An arginine on a loop between a helix and a strand marks the binding site of this target, a putative Se/S carrier protein-like domain-containing protein from Oscillospiraceae. A 94-residue minibinder lays two helices across the site.

Target sequence: MNEILFIARSVTHAQRMVRALEQCGIRSVLFRAPAGLTGGGCSYAVKVRGQRRQEAQTCLQTAGLTPLGIYERTDSGWQEAGT

Starting binder sequence: NNAHDLSPAELEAMIEKLLAASVAMQKELKRALQERAAREGTESEEEAAESIEDALVELQRVNFRLMDQFERGEITAAQFLRKMRRELQRLINQ

Predicted complex (target, then binder):
């Protein structure tokens, strides 16, 4: 089971993403990514189950809430996911 | 502070501050529940993770409701934080 992070520009952007995902029936949680994940300080993000990745991306795209990046949980930590 | 007393820029800054506090409380909740699950050891890892996620989603929905109330001027920023802290404690103690 892997988890996916959708990186947000701000905590407000992350909240909009979670609300949109809830309207699409996709469970998600606000998440503060650890320092250094995106090359800077901590980032706000939205965490979803990997099984729902495609549905979540479609939901966010339809809502106009494009994430700054997508990360996948691996054995060695969070790794940037391909397109 | 009541939302009615804030300029648009002040309101946006306050919303961001309150949301940051809510996310910090979610982290606190996750940590507390993970520690309890590790101490008790009565569930599989998957069952514990599901139960913790349920609690995080519950606190998140409280955040949405209270944020709407704050933005409508029904509660102050101080009341928002007090109510969020109360819900956090309830979920930790559950």
């Amino acid at each position: 089971m892997n988890e996916i992070l959708f990186i947000a520009r701000s905590v407000t952007h992350a909240q909009r993403m979670v609300r949109a995902l809830e309207q699409c029936g996709i469970r998600s949680v606000l998440f503060r990514a650890p320092a250094g994940l995106t090359g800077g300080g901590c980032s706000y993000a939205v965490k979803v189950r990997g099984q729902r990745r495609q549905e979540a991306q479609t939901c966010l795209q339809t809502a106009g809430l494009t994430p700054l990046g997508i990360y996948e949980r691996t054995d060695s930590g969070w790794q940037e996911a391909g397109t | 502070n009541n939302a009615h007393d804030l300029s648009p820029a002040e309101l946006e800054a306050m919303i961001e501050k309150l949301l940051a506090a809510s996310v910090a409380m979610q982290k606190e909740l996750k940590r507390a529940l993970q520690e309890r699950a590790a101490r008790e050891g009565t569930e599989s890892e998957e069952e514990a993770a599901e139960s913790i996620e349920d609690a995080l989603v519950e606190l998140q929905r409280v955040n949405f409701r209270l944020m709407d109330q704050f933005e409508r001027g029904e509660i102050t920023a101080a009341q928002f934080l007090r109510k969020m802290r109360r819900e956090l404690q309830r979920l930790i103690n559950q």

Every structure and effect described here comes from computational prediction, and none is measured. Each step makes substitutions in the incumbent, the best binder so far, and is compared with it.

## Step 1

Q: What does Q26F/E53Q do, with one substitution in each binder helix?

A: It ranks worse, so the starting design stays. Phe26 packs against target Leu30, which Gln26 only grazed. Gln53 still touches target Arg27 but loses the salt bridges to it and to Arg49, and binder Leu56 leaves target Val29. Either substitution could be responsible.

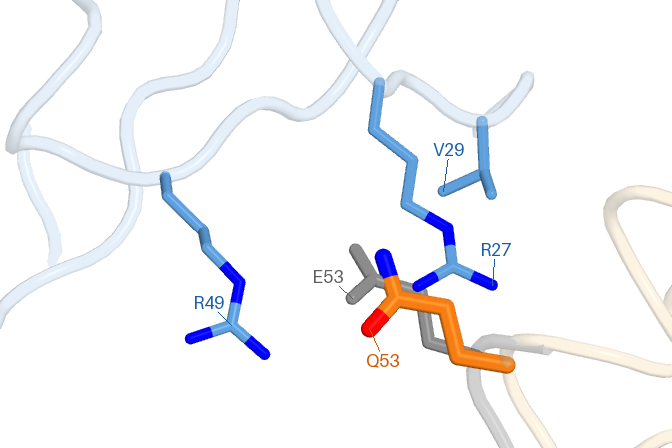
E53Q is shown with target Arg27, Val29 and Arg49, the old side chain in gray, the new in orange and the target residues in blue. Throughout, dashed lines are the polar contacts of just the one model drawn; some don't hold up in repeat predictions, and the text doesn't count them.

## Step 2

Q: How does helix 1 take E16W/Q26L?

A: The pair is predicted to be severely damaging. Glu16 rested against target Val11, and Gln26 lay near target Val29 and Leu30. The variant cannot be placed reliably, leaving no new contacts to interpret.

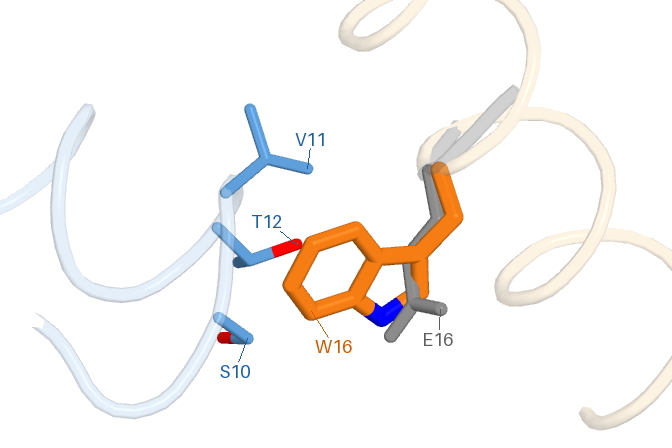
E16W is overlaid on the earlier design's pose beside target Ser10, Val11 and Thr12.

## Step 3

Q: What happens with E53I alone?

A: It is predicted to be tolerated, and the incumbent stays. Ile53 lies against target Arg27 without either salt bridge, while binder Leu56 and Val57 lose their packing. Charge here appears dispensable, perhaps because exposed salt bridges gain little over contact with water.

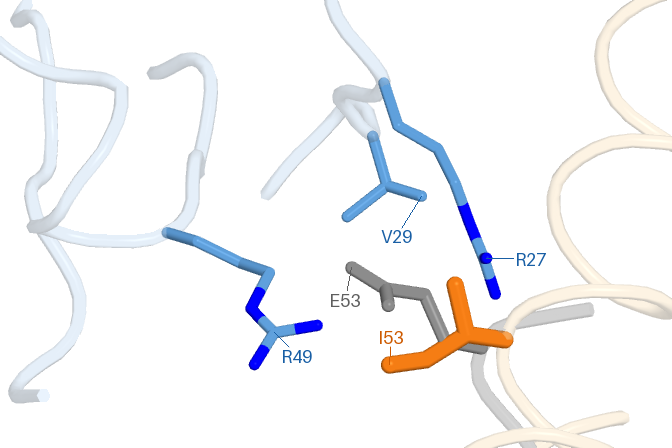
E53I appears with target Arg27, Val29 and Arg49.

## Step 4

Q: How does A20D fare in helix 1?

A: It is expected to hurt. Ala20 hardly reached target Val11 and Tyr44. Asp20 hydrogen-bonds to that tyrosine, but binder Leu56 loses target Val29. The new bond may not repay the cost of stripping water from a short, charged side chain.

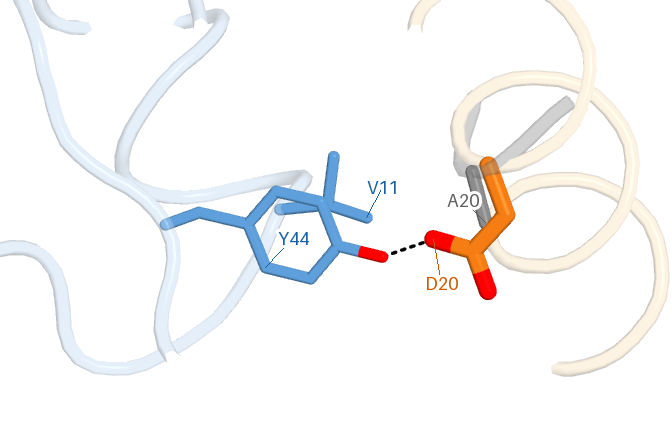
A20D sits beside target Val11 and Tyr44.

## Step 5

Q: What about A20R/E53V at those same two positions?

A: This variant ranks better and becomes the incumbent. Arg20 packs against target Tyr44, plausibly because its long chain and flat, positive tip suit an aromatic ring. Val53 touches target Arg27 without salt bridges, and binder Val57 loses its packing there. Neither substitution is tested alone.

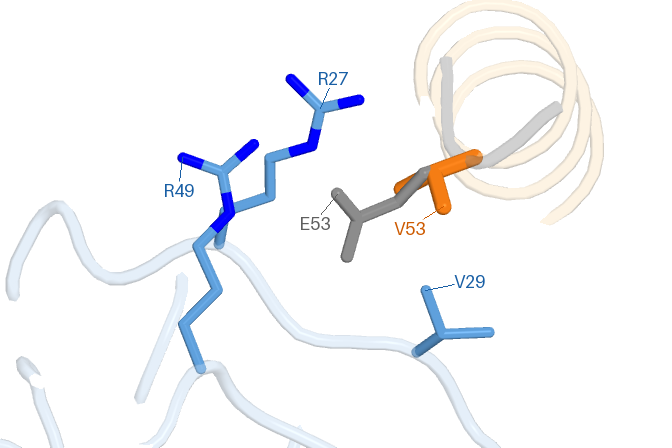
E53V is drawn with target Arg27, Val29 and Arg49.

## Step 6

Q: Farther along helix 2, what follows from R61N/M67Q?

A: The design ranks far worse. Arg61 formed a salt bridge with target Glu22, while Met67 only brushed target Gln15. A short, neutral asparagine cannot replace that bridge, which may matter, but this double variant has no dependable pose to check.

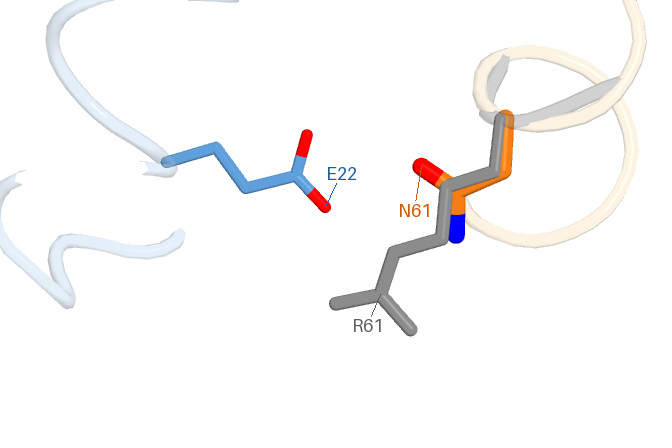
R61N is laid onto the earlier design's pose next to target Glu22.

## Step 7

Q: Where does S22V/V53E leave the design?

A: It is predicted to be advantageous, and the incumbent now differs from the start by A20R/S22V. The restored Glu53 touches target Arg27 and regains the salt bridge to Arg49, while binder Leu19 loses target Thr12. Position 22 in helix 1 makes no steady target contact as serine or valine, so any contribution may come from within the binder.

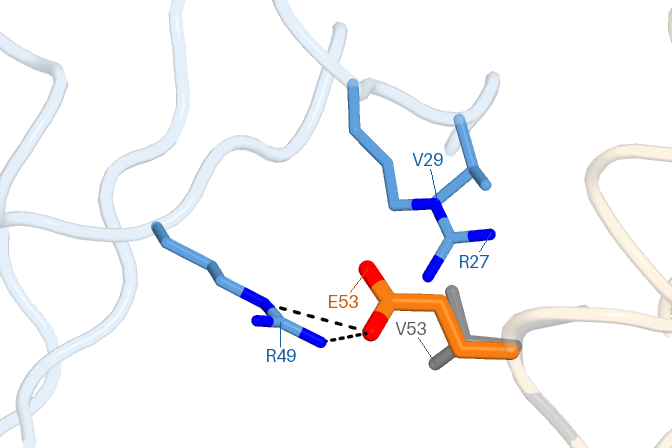
V53E is shown among target Arg27, Val29 and Arg49.

## Step 8

Q: Does the charge reversal E16R matter?

A: It ranks about the same and is not kept. Arg16 packs against target Val11 as glutamate did, and binder Leu19 regains target Thr12. The valine probably meets the hydrocarbon stem of either side chain, whatever its charge.

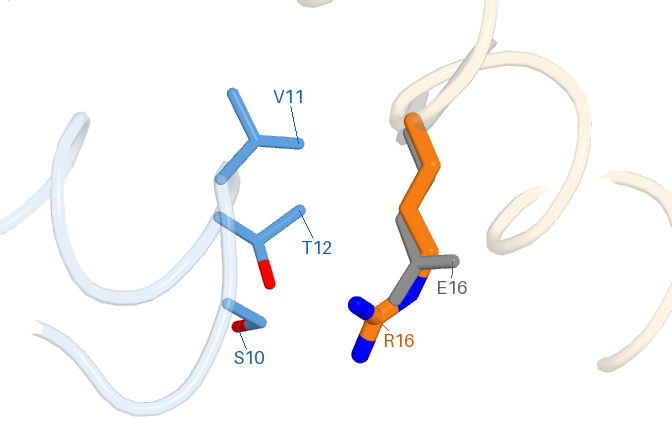
E16R appears beside target Ser10, Val11 and Thr12.

## Step 9

Q: How does helix 2 respond to E50N/F64M?

A: The pair is predicted to be tolerated, leaving the incumbent in place. Asn50 gives up salt bridges to target Arg27 and Arg49. Met64 keeps phenylalanine's packing against target Val18, Arg19 and Glu22, but loses Gln15 and the backbone hydrogen bond to Arg19. Among other shifts, binder Gln60 trades its hydrogen bond to target Ser28 for one to Gln15. A flexible hydrophobic chain seems able to cover much of the ring's footprint.

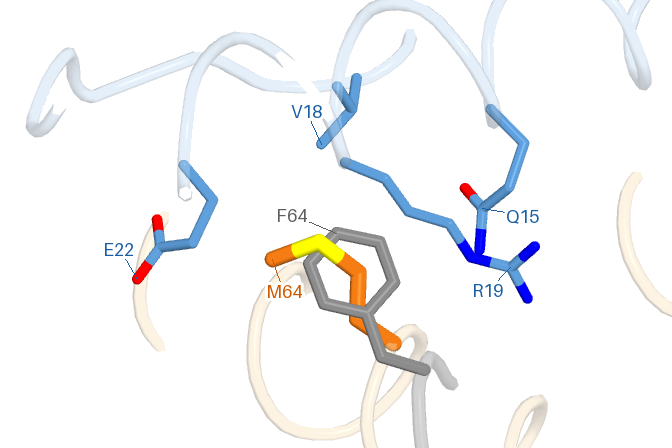
F64M faces target Gln15, Val18, Arg19 and Glu22.

## Step 10

Q: What comes of two tryptophans, L19W/Q60W?

A: They are expected to hurt badly. In helix 1, Leu19 lay against target Val11 and Gln15. In helix 2, Gln60 touched target Val18 and hydrogen-bonded to the backbone of Ser28 and Leu30. No trustworthy pose emerges, possibly because the rings are too bulky or cannot reproduce the amide's bonds.

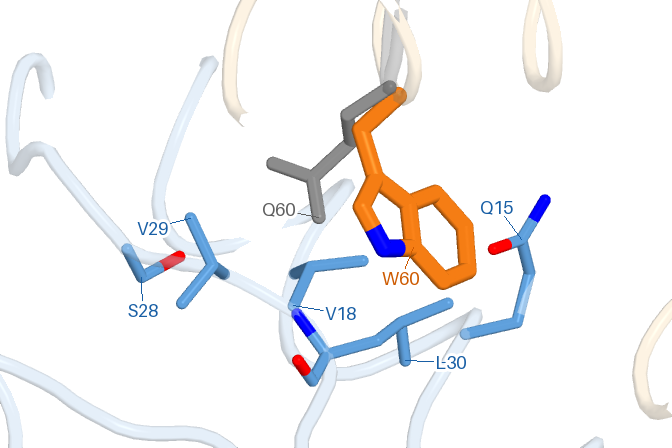
Q60W is superimposed on the earlier design's pose with target Gln15, Val18, Ser28, Val29 and Leu30.

## Step 11

Q: How does L19H/F64L compare with the incumbent?

A: It ranks far worse. Leu19 and Phe64 both packed against the target helix, sharing its Gln15, and the variant's placement is uncertain. Histidine is more polar than leucine, and leucine smaller than phenylalanine, so two hydrophobic contacts may suffer together.

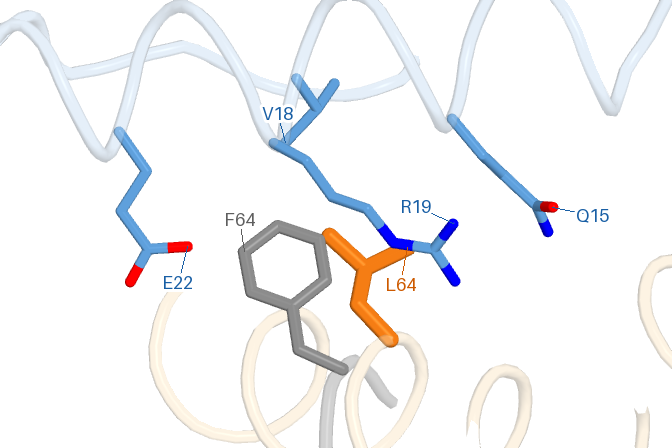
F64L is drawn with target Gln15, Val18, Arg19 and Glu22.

## Step 12

Q: What is the effect of L19S/D68P?

A: It is predicted to be damaging. Ser19 keeps target Val11 but loses Gln15, and Pro68 forfeits the salt bridge to target Arg19. Binder Phe64 and Glu50 also lose contacts, although packing on target Val29 increases. Proline lacks a backbone amide hydrogen and may also disturb helix 2.

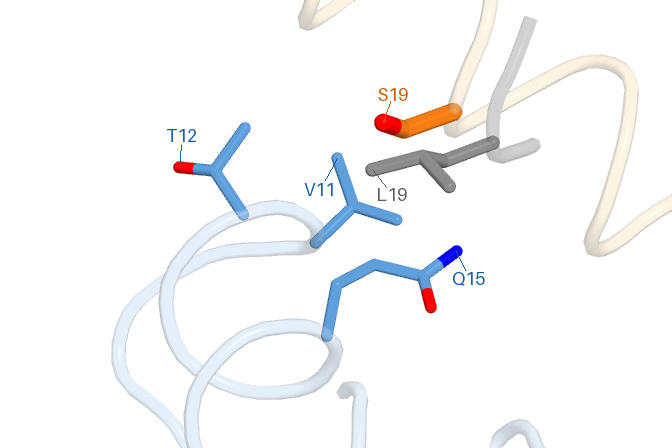
L19S is shown near target Val11, Thr12 and Gln15.

## Step 13

Q: How does E16W/D68T turn out?

A: The combination is expected to hurt greatly. Trp16 touches target Ser10 as well as Val11, Thr68 replaces the salt bridge to target Arg19 with a hydrogen bond, and binder Leu19 gains target Thr12. These contacts hardly explain so large a drop. Both variants containing Trp16 rank far worse, which casts suspicion on it without isolating it.

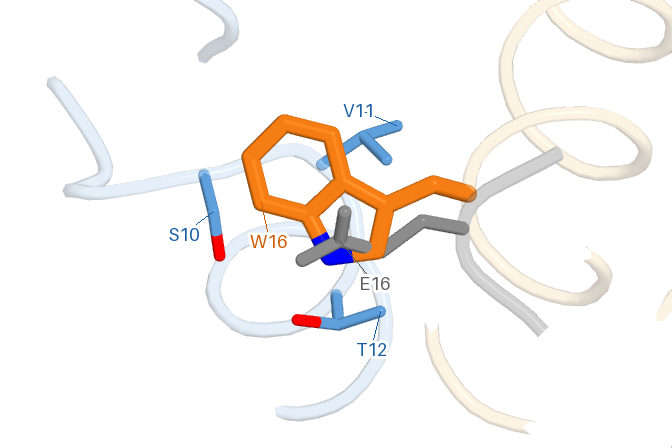
E16W lies beside target Ser10, Val11 and Thr12.

## Step 14

Q: What does Q26I do by itself?

A: It is expected to help, and it joins the incumbent. Ile26 packs against target Leu30, which glutamine only skimmed. Binder Leu56 regains target Val29, though Phe64 loses its backbone hydrogen bond to target Arg19. A compact hydrophobic side chain seems to suit this nonpolar stretch of strand. Phenylalanine and leucine here came with other substitutions, so their own effects are unknown.

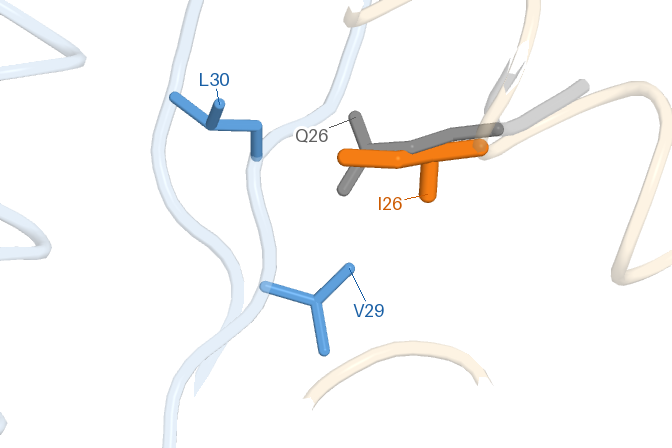
Q26I appears with target Val29 and Leu30.

## Step 15

Q: Does A3L/V57I alter the ranking?

A: It ranks about level, and the incumbent stays. Position 3, in a binder loop, has no lasting target contact before or after. In helix 2, Ile57 packs against target Arg27, which valine scarcely reached, but the added contact brings no evident gain.

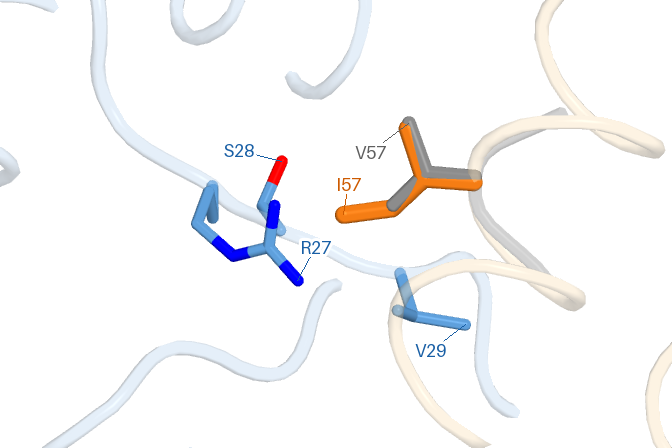
V57I is shown beside target Arg27, Ser28 and Val29.

## Step 16

Q: What happens in the middle of helix 2 with Q60I/N63W?

A: This pair is predicted to be highly damaging. Gln60 hydrogen-bonded to the target backbone and Asn63 to target Gln15, and the variant has no reliable pose. Losing these amides is a plausible cause, since isoleucine's side chain cannot hydrogen-bond and tryptophan is much larger than asparagine.

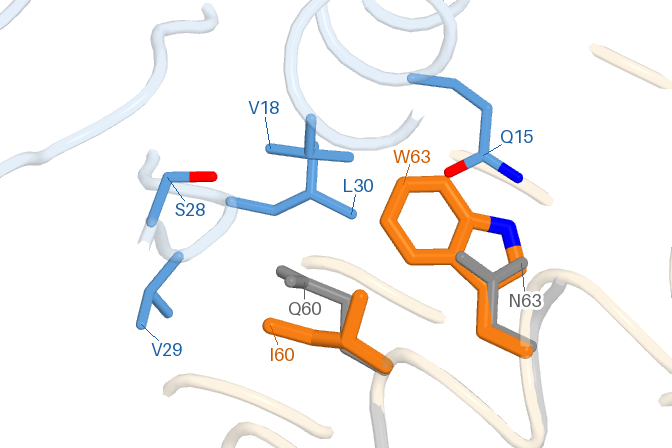
Q60I/N63W is overlaid on the earlier design's pose with target Gln15, Val18, Ser28, Val29 and Leu30.

## Step 17

Q: How does Q60M/F64K fare?

A: It ranks far worse. Met60 lacks the amide that bonded to the backbone of target Ser28 and Leu30, and Lys64 puts a charge where phenylalanine covered target Val18. Either could explain the result, but the complex is too uncertain to show new contacts.

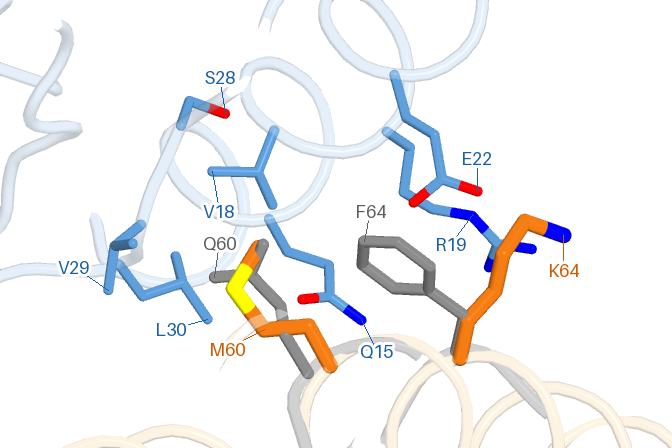
Q60M/F64K is laid onto the earlier design's pose with target Gln15, Val18, Arg19, Glu22 and Ser28 to Leu30.

The best design overall is the incumbent from step 14. It carries A20R/S22V/Q26I, ranks far better than the start and has a confidently predicted interface.

Final binder sequence: NNAHDLSPAELEAMIEKLLRAVVAMIKELKRALQERAAREGTESEEEAAESIEDALVELQRVNFRLMDQFERGEITAAQFLRKMRRELQRLINQ

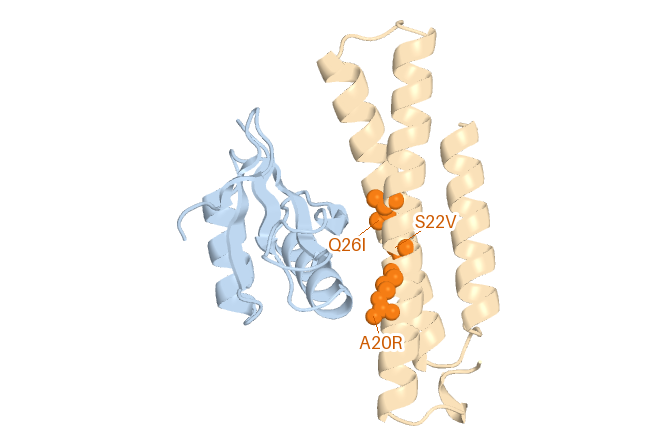
The whole final complex shows the target in pale blue and the binder in pale orange, with side chains that differ from the start as orange spheres.

On binder helix 1, the predictions favor moderately sized hydrophobic side chains: Leu19 against target Val11 and Gln15, Val23 against target Leu30 and Tyr44, and Ile26 against target Leu30. Binder Arg20, on target Tyr44, and Val22 belong to the favored design, though each arrives in a pair.

On helix 2, they favor keeping Gln60 for the backbone of target Ser28 and Leu30, Asn63 for target Gln15, and phenylalanine or perhaps methionine at 64 over target Val18. Binder Arg61 and Asp68 complement the charges of target Glu22 and Arg19. Support for these positions comes from paired substitutions, while single ones suggest that charge at binder positions 16 and 53 is flexible.

The predictions disfavor aspartate at binder position 20. With less certainty about individual blame, they also argue against tryptophan at 16, bulky or polar replacements for Leu19, leucine or lysine at 64, and giving up the Gln60 amide or the salt bridges at 61 and 68.